Substitutions in a nanobody directed at a Vagococcus DUF3168 protein

A surface that mixes hydrocarbon with charge poses a chemical problem: a binder must cover the nonpolar patches without leaving the polar groups beside them short of partners. The site considered here, on a DUF3168 domain-containing protein from Vagococcus, was such a surface, built from helices, strands and loops. All structures and binding outcomes below were computed, and none was measured.

Target sequence: MEQVNIKAVIVQLLGEFKTDGTLKQVKTDYPKSWNDFPTAIHRTSSKPYFVDADQKELQTQWHITIELYHNKSLTDIVKRISERFNDVRINLSDKDANTANLRRVILEAEFIVDNTLKIVYEK

Starting nanobody (VHH): QVQLQESGGGLVQPGGSLRLSCAASGTFLIILKMGWYRQAPGKERELVASITSGGSTKYAESVEGRFTISRDNVKNTLYLQMNSLKPEDTAMYYCRDYLFDSWGQGTQVTVSS

Predicted complex (target, then binder):
């Protein structure tokens, strides 16, 4: 039985933004040097939320983080990405990097996926 | 990715009703916000109605009270019930999935006297 793979959804989505030029790079690890802007770094994790008597995971809780780095304003990029997740509350935080005038925005979300109905809701 | 297929358009007289359907399928299918748009000849495509995964709806002012958006999550199908149709509703109607910004090919609705 195949469960909904939110990691694959995020990879596909950010890949589309890379292809259309909104993002220069998409990664899962911090680069050793910051040469490409804008860059997105994403992480996902999950845990069971509801499991039936046959140990079938019917609902999964997902946590996603997308960190955006740019040497210019991130406002438009944050808007474009956030609009794709209109059903889901996105928490935003913003902090400059220590060694450069480097902007960072972190988009963070948690939600429940129903693996049968393919829908998303908040806990 | 998501594939969208509209159906249910046709020719109808003023005051009549139609129900549009949009079947969603594909790799990475997950149902978030979806919507109906329309485009009349010589005009820009406009939002008609949208619905979130949780069931919250929005309507264009020109159709509010006459059109109803709904969704069957078991069938992964989006609906638009159109009542009290007017000639001004004549347009190509498109289904949209917001997560991947996917569009169907459209279904024509023609309201003629």
């Amino acid at each position: 039985m195949e469960q909904v793979n939110i990691k694959a959804v995020i990879v596909q989505l950010l890949g589309e933004f890379k292809t259309d030029g909104t993002l220069k790079q998409v990664k899962t690890d911090y680069p050793k040097s910051w040469n490409d802007f804008p860059t997105a770094i994403h992480r996902t994790s999950s845990k069971p939320y509801f499991v039936d008597a046959d140990q079938k995971e019917l609902q999964t809780q997902w946590h996603i983080t997308i960190e955006l780095y740019h040497n210019k304003s991130l406002t438009d990029i944050v808007k474009r990405i956030s609009e794709r997740f209109n059903d889901v509350r996105i928490n935003l935080s913003d902090k400059d990097a220590n060694t450069a005038n480097l902007r960072r925005v972190i988009l963070e979300a948690e939600f429940i996926v129903d693996n049968t109905l393919k829908i998303v809701y908040e806990k | 990715q998501v594939q969208l297929q509209e159906s249910g358009g046709g020719l109808v007289q003023p005051g009549g009703s139609l129900r549009l359907s949009c079947a969603a399928s594909g790799t990475f299918l997950i149902i978030l916000k979806m919507g109906w748009y329309r485009q009349a000849p010589g005009k820009e495509r406009e939002l008609v109605a949208s619905i979130t995964s949780g069931g919250s709806t929005k309507y264009a002012e020109s159709v509010e009270g006459r059109f109803t958006i709904s969704r069957d999550n078991v069938k992964n199908t989006l609906y638009l019930q159109m009542n009290s149709l007017k000639p001004e509703d004549t347009a190509m109607y498109y289904c949209r999935d917001y997560l991947f910004d996917s569009w169907g090919q459209g279904t024509q609705v023609t309201v003629s006297s």

Residues are numbered sequentially along each chain, with no antibody numbering scheme. In the starting model, the nanobody's CDR3 residues L99 and F100 lay against the target's helices and the adjoining F85. CDR1 reached from the target's V4 and Q12 to its strand residues K118 and V120 and its loop residues N86 and D87. CDR2 met target D87 and V120, and framework residue N73 touched target I119. Each mutant was made from the best design so far and compared with it. Substitutions always refer to the nanobody.

1. With L to D at position 32, in CDR1, predicted affinity was far lower. The leucine had rested on target V120, and the mutant gave no reliable model of the complex. Aspartate probably made a poor neighbor for valine, and its charge may have been repelled by target D87. Leucine was kept.

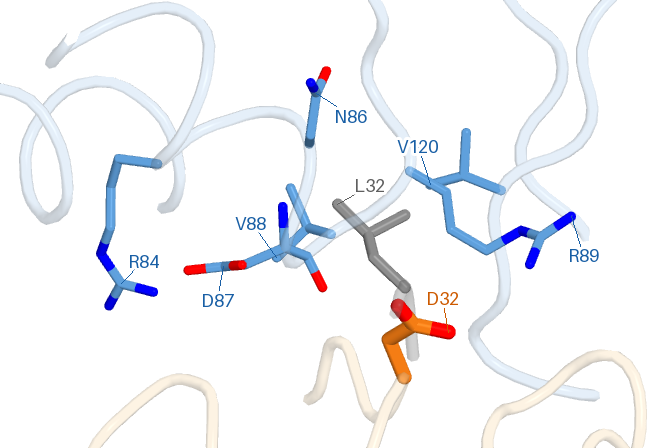
L to D at position 32 near target D87 and V120, with the old side chain gray, the new one orange and target residues blue. Dashes in these pictures mark polar contacts in a single prediction; the discussion ignores those that don't recur across predictions.

2. Changing L to E at position 99, in CDR3, was computed to be strongly unfavorable. Leucine had packed against target R84 and F85 while its backbone hydrogen-bonded to R84; with glutamate, no binding mode could be assigned confidently. A nearby arginine might seem to invite an acid, but the likely need here was nonpolar contact, and burying a carboxylate is costly. The substitution was dropped.

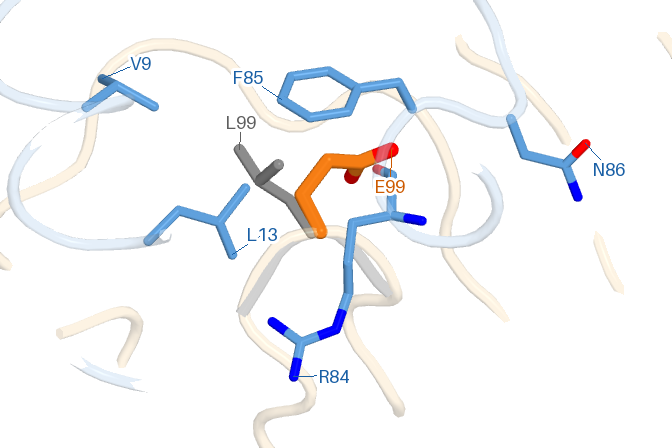
L to E at position 99, with the mutant laid onto the earlier pose near target V9, L13, R84 and F85.

3. The mutant with K to N at position 33, in CDR1, underperformed in silico. Lysine had lain against target N86 and made a backbone hydrogen bond to D87, whereas the mutant's placement was uncertain. Asparagine lacks both lysine's reach and its positive charge, either of which may have mattered beside this acidic loop. Lysine stayed.

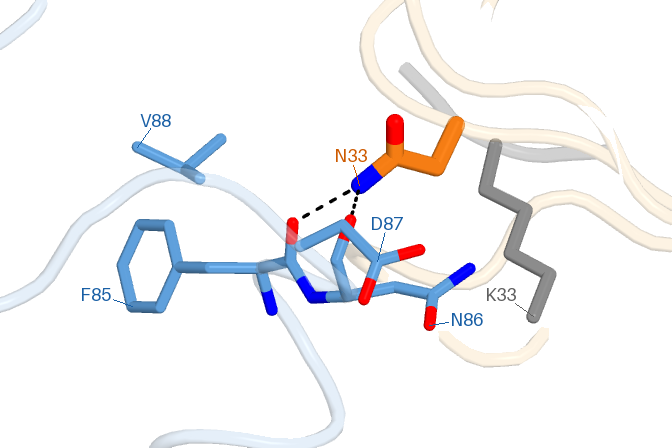
K to N at position 33, beside target N86 and D87.

4. The substitution of L to G at position 29, in CDR1, improved the modelled interface. Leucine had only grazed target K118, and glycine only grazed V4 and K118, so the main changes lay elsewhere. Nanobody F28 gained contact with target V9, and nanobody N73 moved from I119 to K118, hydrogen-bonding to its backbone. Meanwhile, nanobody I30 left target V113, and I31 lost its backbone hydrogen bond with K118. Glycine's flexibility may have let the loop settle differently. This became the best design so far.

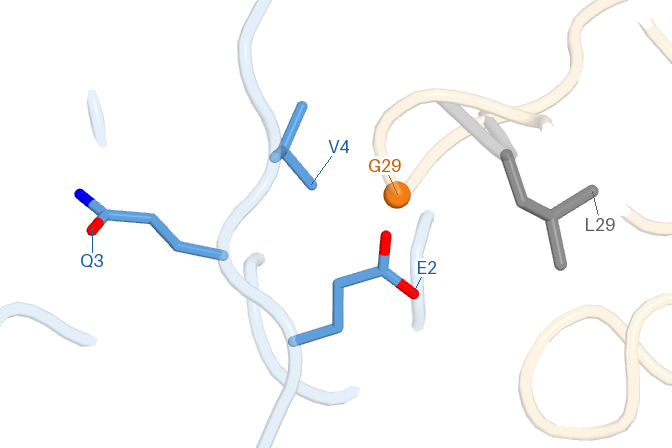
L to G at position 29, near target E2, Q3 and V4.

5. After F to M at position 100, in CDR3, the design was far inferior by the score. Both side chains packed against target Q12 and L13, so the contacts alone did not explain the result. A rigid, flat ring may have covered this helical surface better than a flexible thioether chain. Phenylalanine was retained.

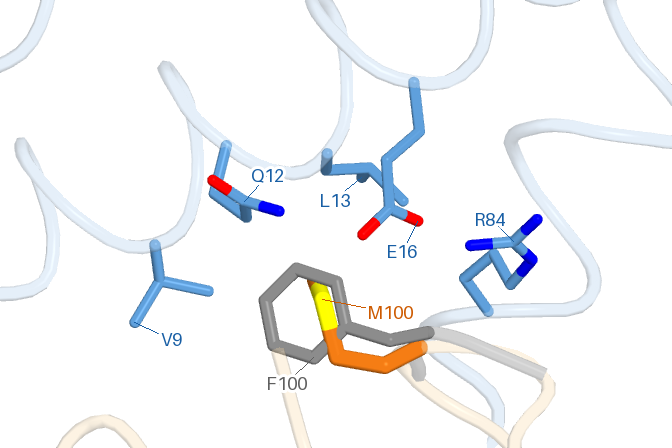
F to M at position 100, with target Q12, L13 and E16.

6. Predicted affinity was much lower with K to H at position 33. Lysine's contact with target N86 gave way to a complex that could not be modelled with confidence. Histidine, like asparagine, is shorter than lysine, and it is mostly uncharged at neutral pH. The two results suggested a preference for a long, cationic side chain, and lysine remained.

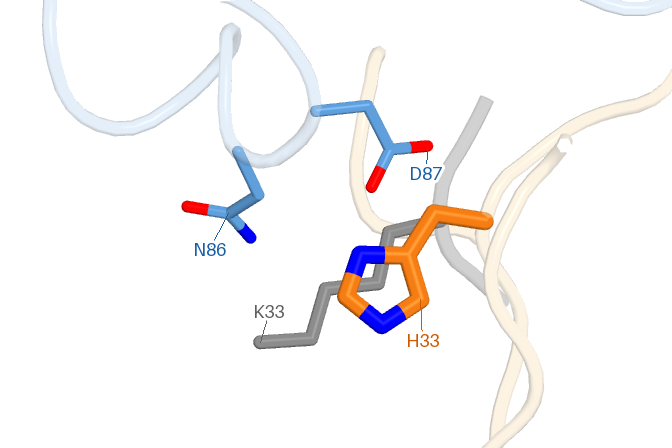
K to H at position 33, beside target N86 and D87.

7. The mutant carrying S to N at position 53, in CDR2, outperformed the best design so far in silico. Serine had hydrogen-bonded to target D87 through both its backbone and its side chain, and had also bonded to the backbone of V120. Asparagine gave up the side-chain bond to D87 but kept the others, added one to the backbone of K118, and packed against D87, I119 and V120. Its amide, able both to donate and to accept hydrogen bonds, appeared well matched to the strand's exposed backbone. It was carried forward.

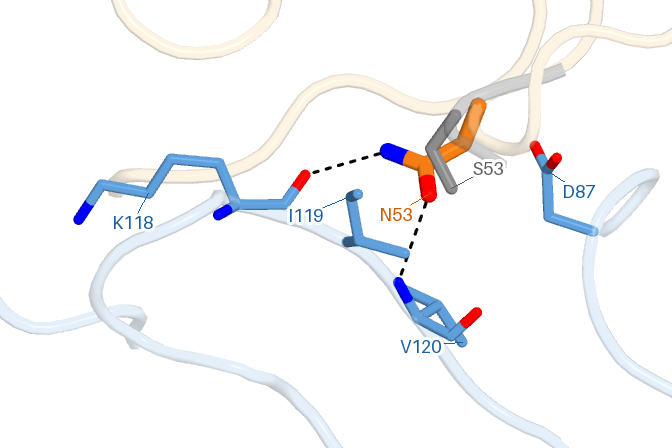
S to N at position 53, among target D87, K118, I119 and V120.

8. On changing N to G at position 53, the modelled interface deteriorated sharply. Of this residue's contacts, only its backbone hydrogen bond to target D87 survived. Losses also spread: nanobody F28 lost a backbone hydrogen bond with target N5, I30 left target K118, and F100 left target E16. The asparagine side chain had probably helped to position the whole binder, and it was kept.

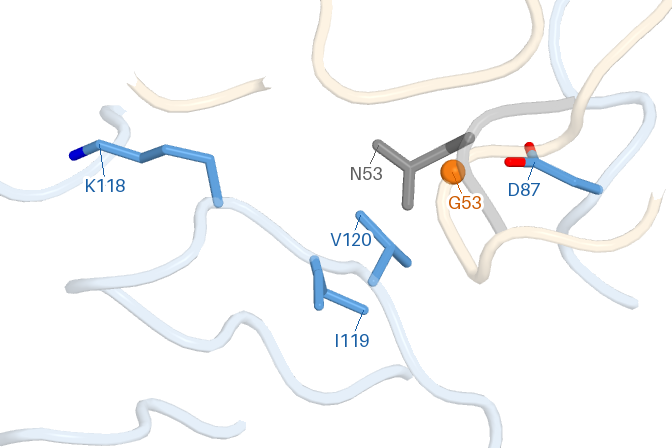
N to G at position 53, with target D87 and K118 to V120.

9. Replacement of D to Y at position 101, in CDR3, gave a far lower predicted affinity. Aspartate had scarcely reached target R84, whereas tyrosine packed against E16 and R84 and hydrogen-bonded to R84. These added contacts did not account for the outcome. Aspartate may have supported the loop's shape or offered a useful negative charge near the arginine. It stayed in place.

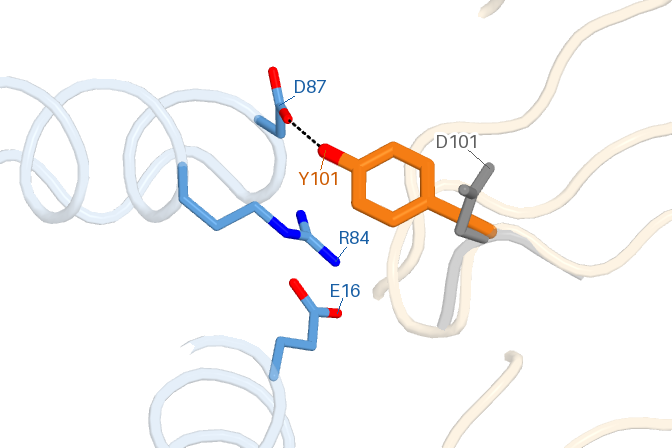
D to Y at position 101 near target E16 and R84, with the old binder laid onto the new pose.

10. The computed effect of L to M at position 32 was highly unfavorable. Leucine at this stage lay against target D87, and methionine yielded no dependable pose. Because methionine is also nonpolar, charge alone could not explain this position's sensitivity; leucine's compact, branched shape probably mattered too. The mutant was set aside.

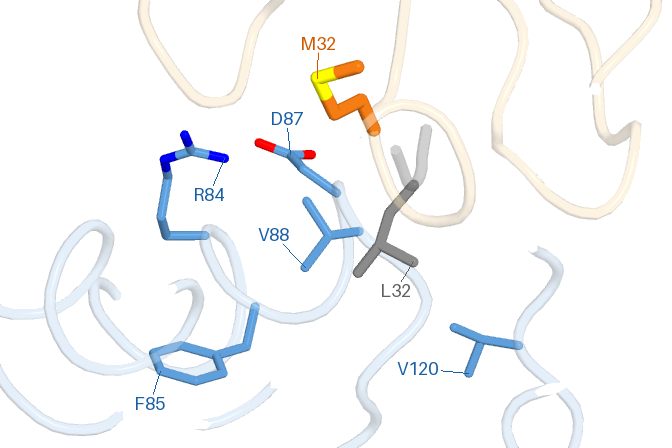
L to M at position 32, near target F85, D87 and V120.

11. With L to Y at position 99, the design underperformed badly in silico. Leucine had contacted target V9, R84 and F85, with its backbone bonded to R84, but the tyrosine mutant could not be placed reliably. Like glutamate, tyrosine would have brought a polar tip into largely nonpolar surroundings, and its length may also have been awkward. Leucine was carried on.

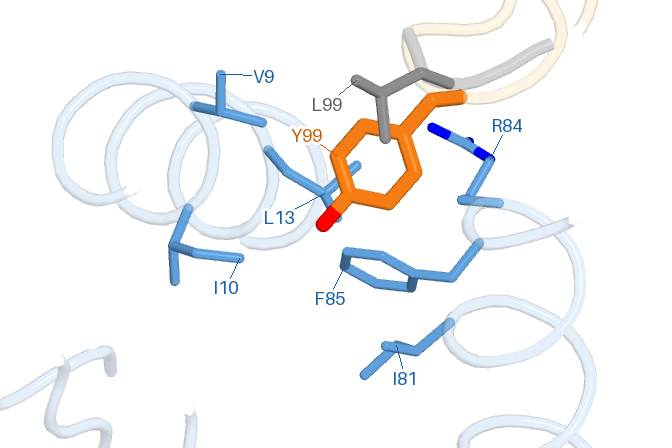
L to Y at position 99, with the mutant laid onto the earlier pose near target V9, L13, R84 and F85.

12. Predicted affinity was higher after G to R at position 54, in CDR2. Glycine had made only marginal contact with target D87. Arginine hydrogen-bonded to the backbones of D87 and V120 and packed against Y121. Its long chain and hydrogen-bond donors seemed to suit a spot offering both an aromatic ring and backbone carbonyls. This mutant became the best design so far.

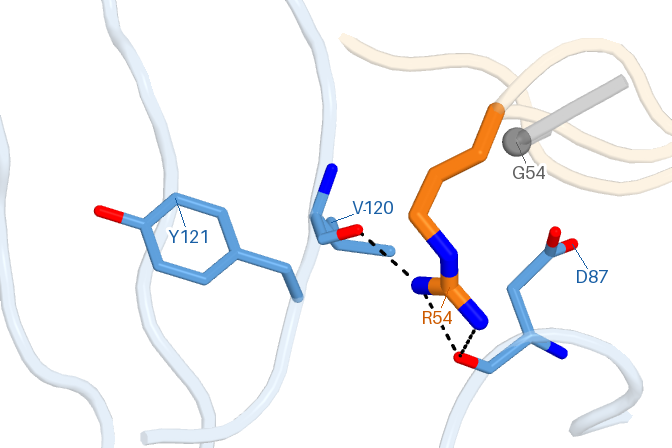
G to R at position 54, with target D87, V120 and Y121.

13. Three substitutions together, F to G at position 28, I to L at position 31 and L to F at position 99, were superior by the score. In CDR1, F28 had packed against target A8, V9 and Q12 and made backbone hydrogen bonds with E2 and N5; glycine merely brushed V4, N5 and V9. Neither residue at position 31 held a steady contact. In CDR3, F99 preserved leucine's contacts and added target L13. Elsewhere, nanobody G26 gained a backbone hydrogen bond to target Q12, G29 lost one to target E2, and I30 left target I119 and V120. Phenylalanine may have filled the nonpolar space without the cost of tyrosine's hydroxyl, but no single substitution could be credited. All three were carried forward.

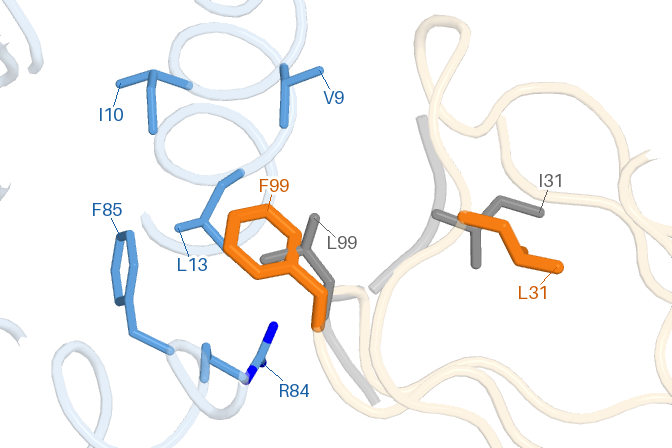
L to F at position 99 and I to L at position 31, with target V9, I10, L13, R84 and F85.

14. The modelled interface deteriorated greatly with N to H at position 53. Asparagine had linked target D87 to the strand from K118 to V120, and histidine produced no trustworthy complex. Although it can form hydrogen bonds, its ring was probably too bulky or wrongly oriented for this junction. Asparagine was retained.

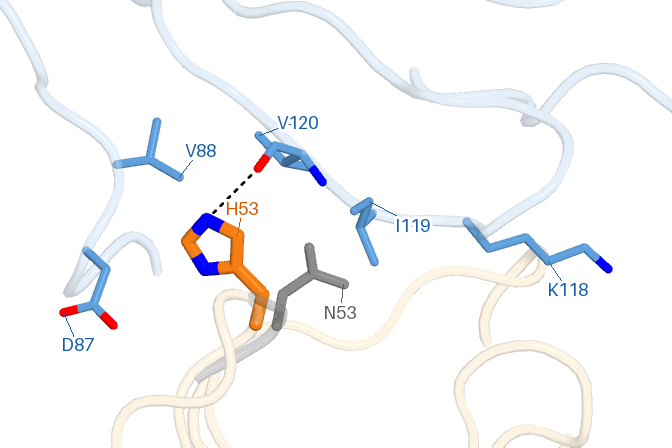
N to H at position 53, among target D87, K118, I119 and V120.

15. Reverting N to S at position 53 lowered predicted affinity, though less severely than glycine or histidine had. Serine kept its contacts with target D87 and the hydrogen bond to the V120 backbone, but lost the bond to K118 and the packing on I119 and V120. Nanobody I30 regained contact with target I119, apparently without making up the difference. In agreement with mutant 7, the longer amide was preferred and remained.

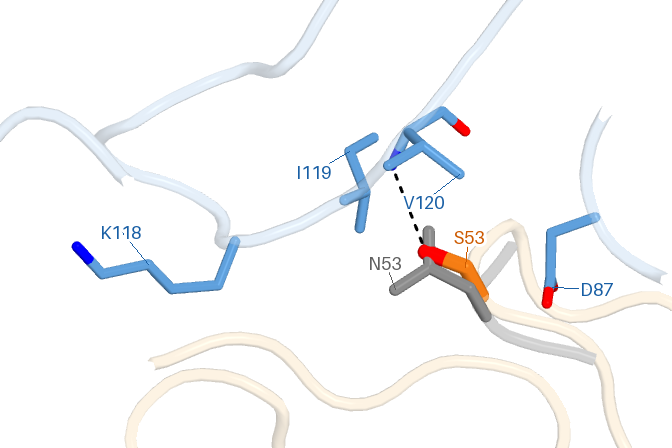
N to S at position 53, with target D87 and K118 to V120.

16. The change of L to P at position 32 was computed to be very unfavorable. Leucine had packed against both target D87 and V120, and the proline mutant had no well-defined binding mode. Proline has less reach and constrains the backbone, so it may have both lost that packing and distorted CDR1. Leucine was kept.

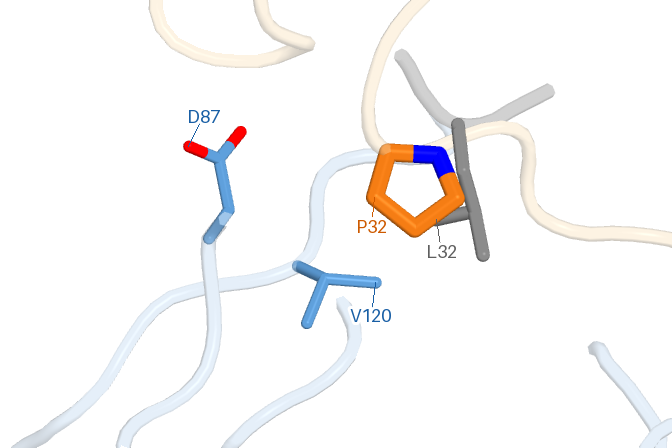
L to P at position 32, beside target D87 and V120.

17. A mutant combining I to F at position 30, K to Y at position 33 and R to G at position 54 was far inferior by the score. Position 30 exchanged contacts with target V4 and K118 for I6, V9 and V120. Y33 still touched target N86 but lacked lysine's backbone hydrogen bond to D87. G54 gave up arginine's packing on target V120 and Y121 and scarcely met D87, while nanobody N53 also lost its packing on D87. The losses at positions 33 and 54 fitted earlier results, but the individual effects could not be separated. None was adopted.

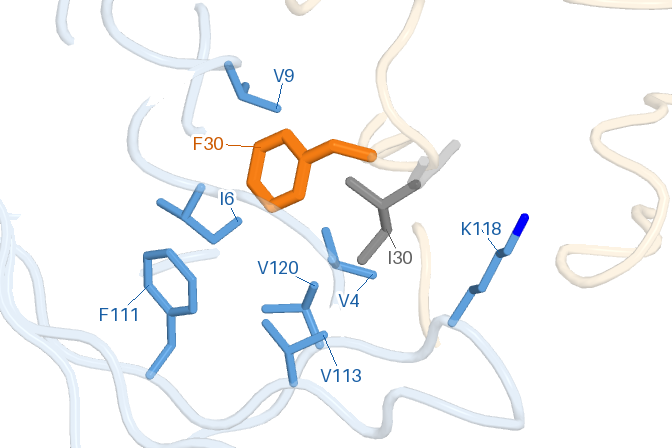
I to F at position 30, near target V4, I6, V9, K118 and V120.

The best design overall was mutant 13, which differed from the start by G28, G29, L31, N53, R54 and F99. Its interface was modelled with confidence, and its predicted affinity was far higher than that of the starting nanobody.

Final sequence: QVQLQESGGGLVQPGGSLRLSCAASGTGGILLKMGWYRQAPGKERELVASITNRGSTKYAESVEGRFTISRDNVKNTLYLQMNSLKPEDTAMYYCRDYFFDSWGQGTQVTVSS

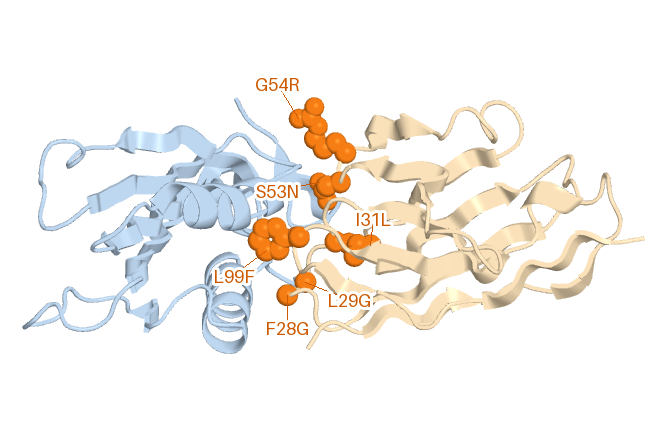
The whole final complex, with the target pale blue, the nanobody pale orange and the side chains that differ from the start as orange spheres.

On the target's helical side, the predictions favored nonpolar side chains in CDR3: leucine or phenylalanine at position 99, against V9, R84 and F85, and phenylalanine at position 100, against Q12, L13 and E16. Where the target's D87 loop met its K118 to Y121 strand, they favored a branched leucine at position 32, a long, basic lysine at 33, a small amide at 53 to pair with the target backbone, and arginine at 54 to reach Y121. Nanobody G26, I30 and N73 supplied further contacts, and glycine was preferred to leucine at position 29.

The predictions disfavored glutamate or tyrosine at position 99, methionine at 100 and tyrosine at 101. They also argued against aspartate, methionine or proline at 32, asparagine or histidine at 33, and either removing the side chain at 53 or enlarging it to histidine. Overall, they favored closely fitted nonpolar packing beside hydrogen bonds to the target backbone, and added contacts alone did not ensure higher predicted affinity.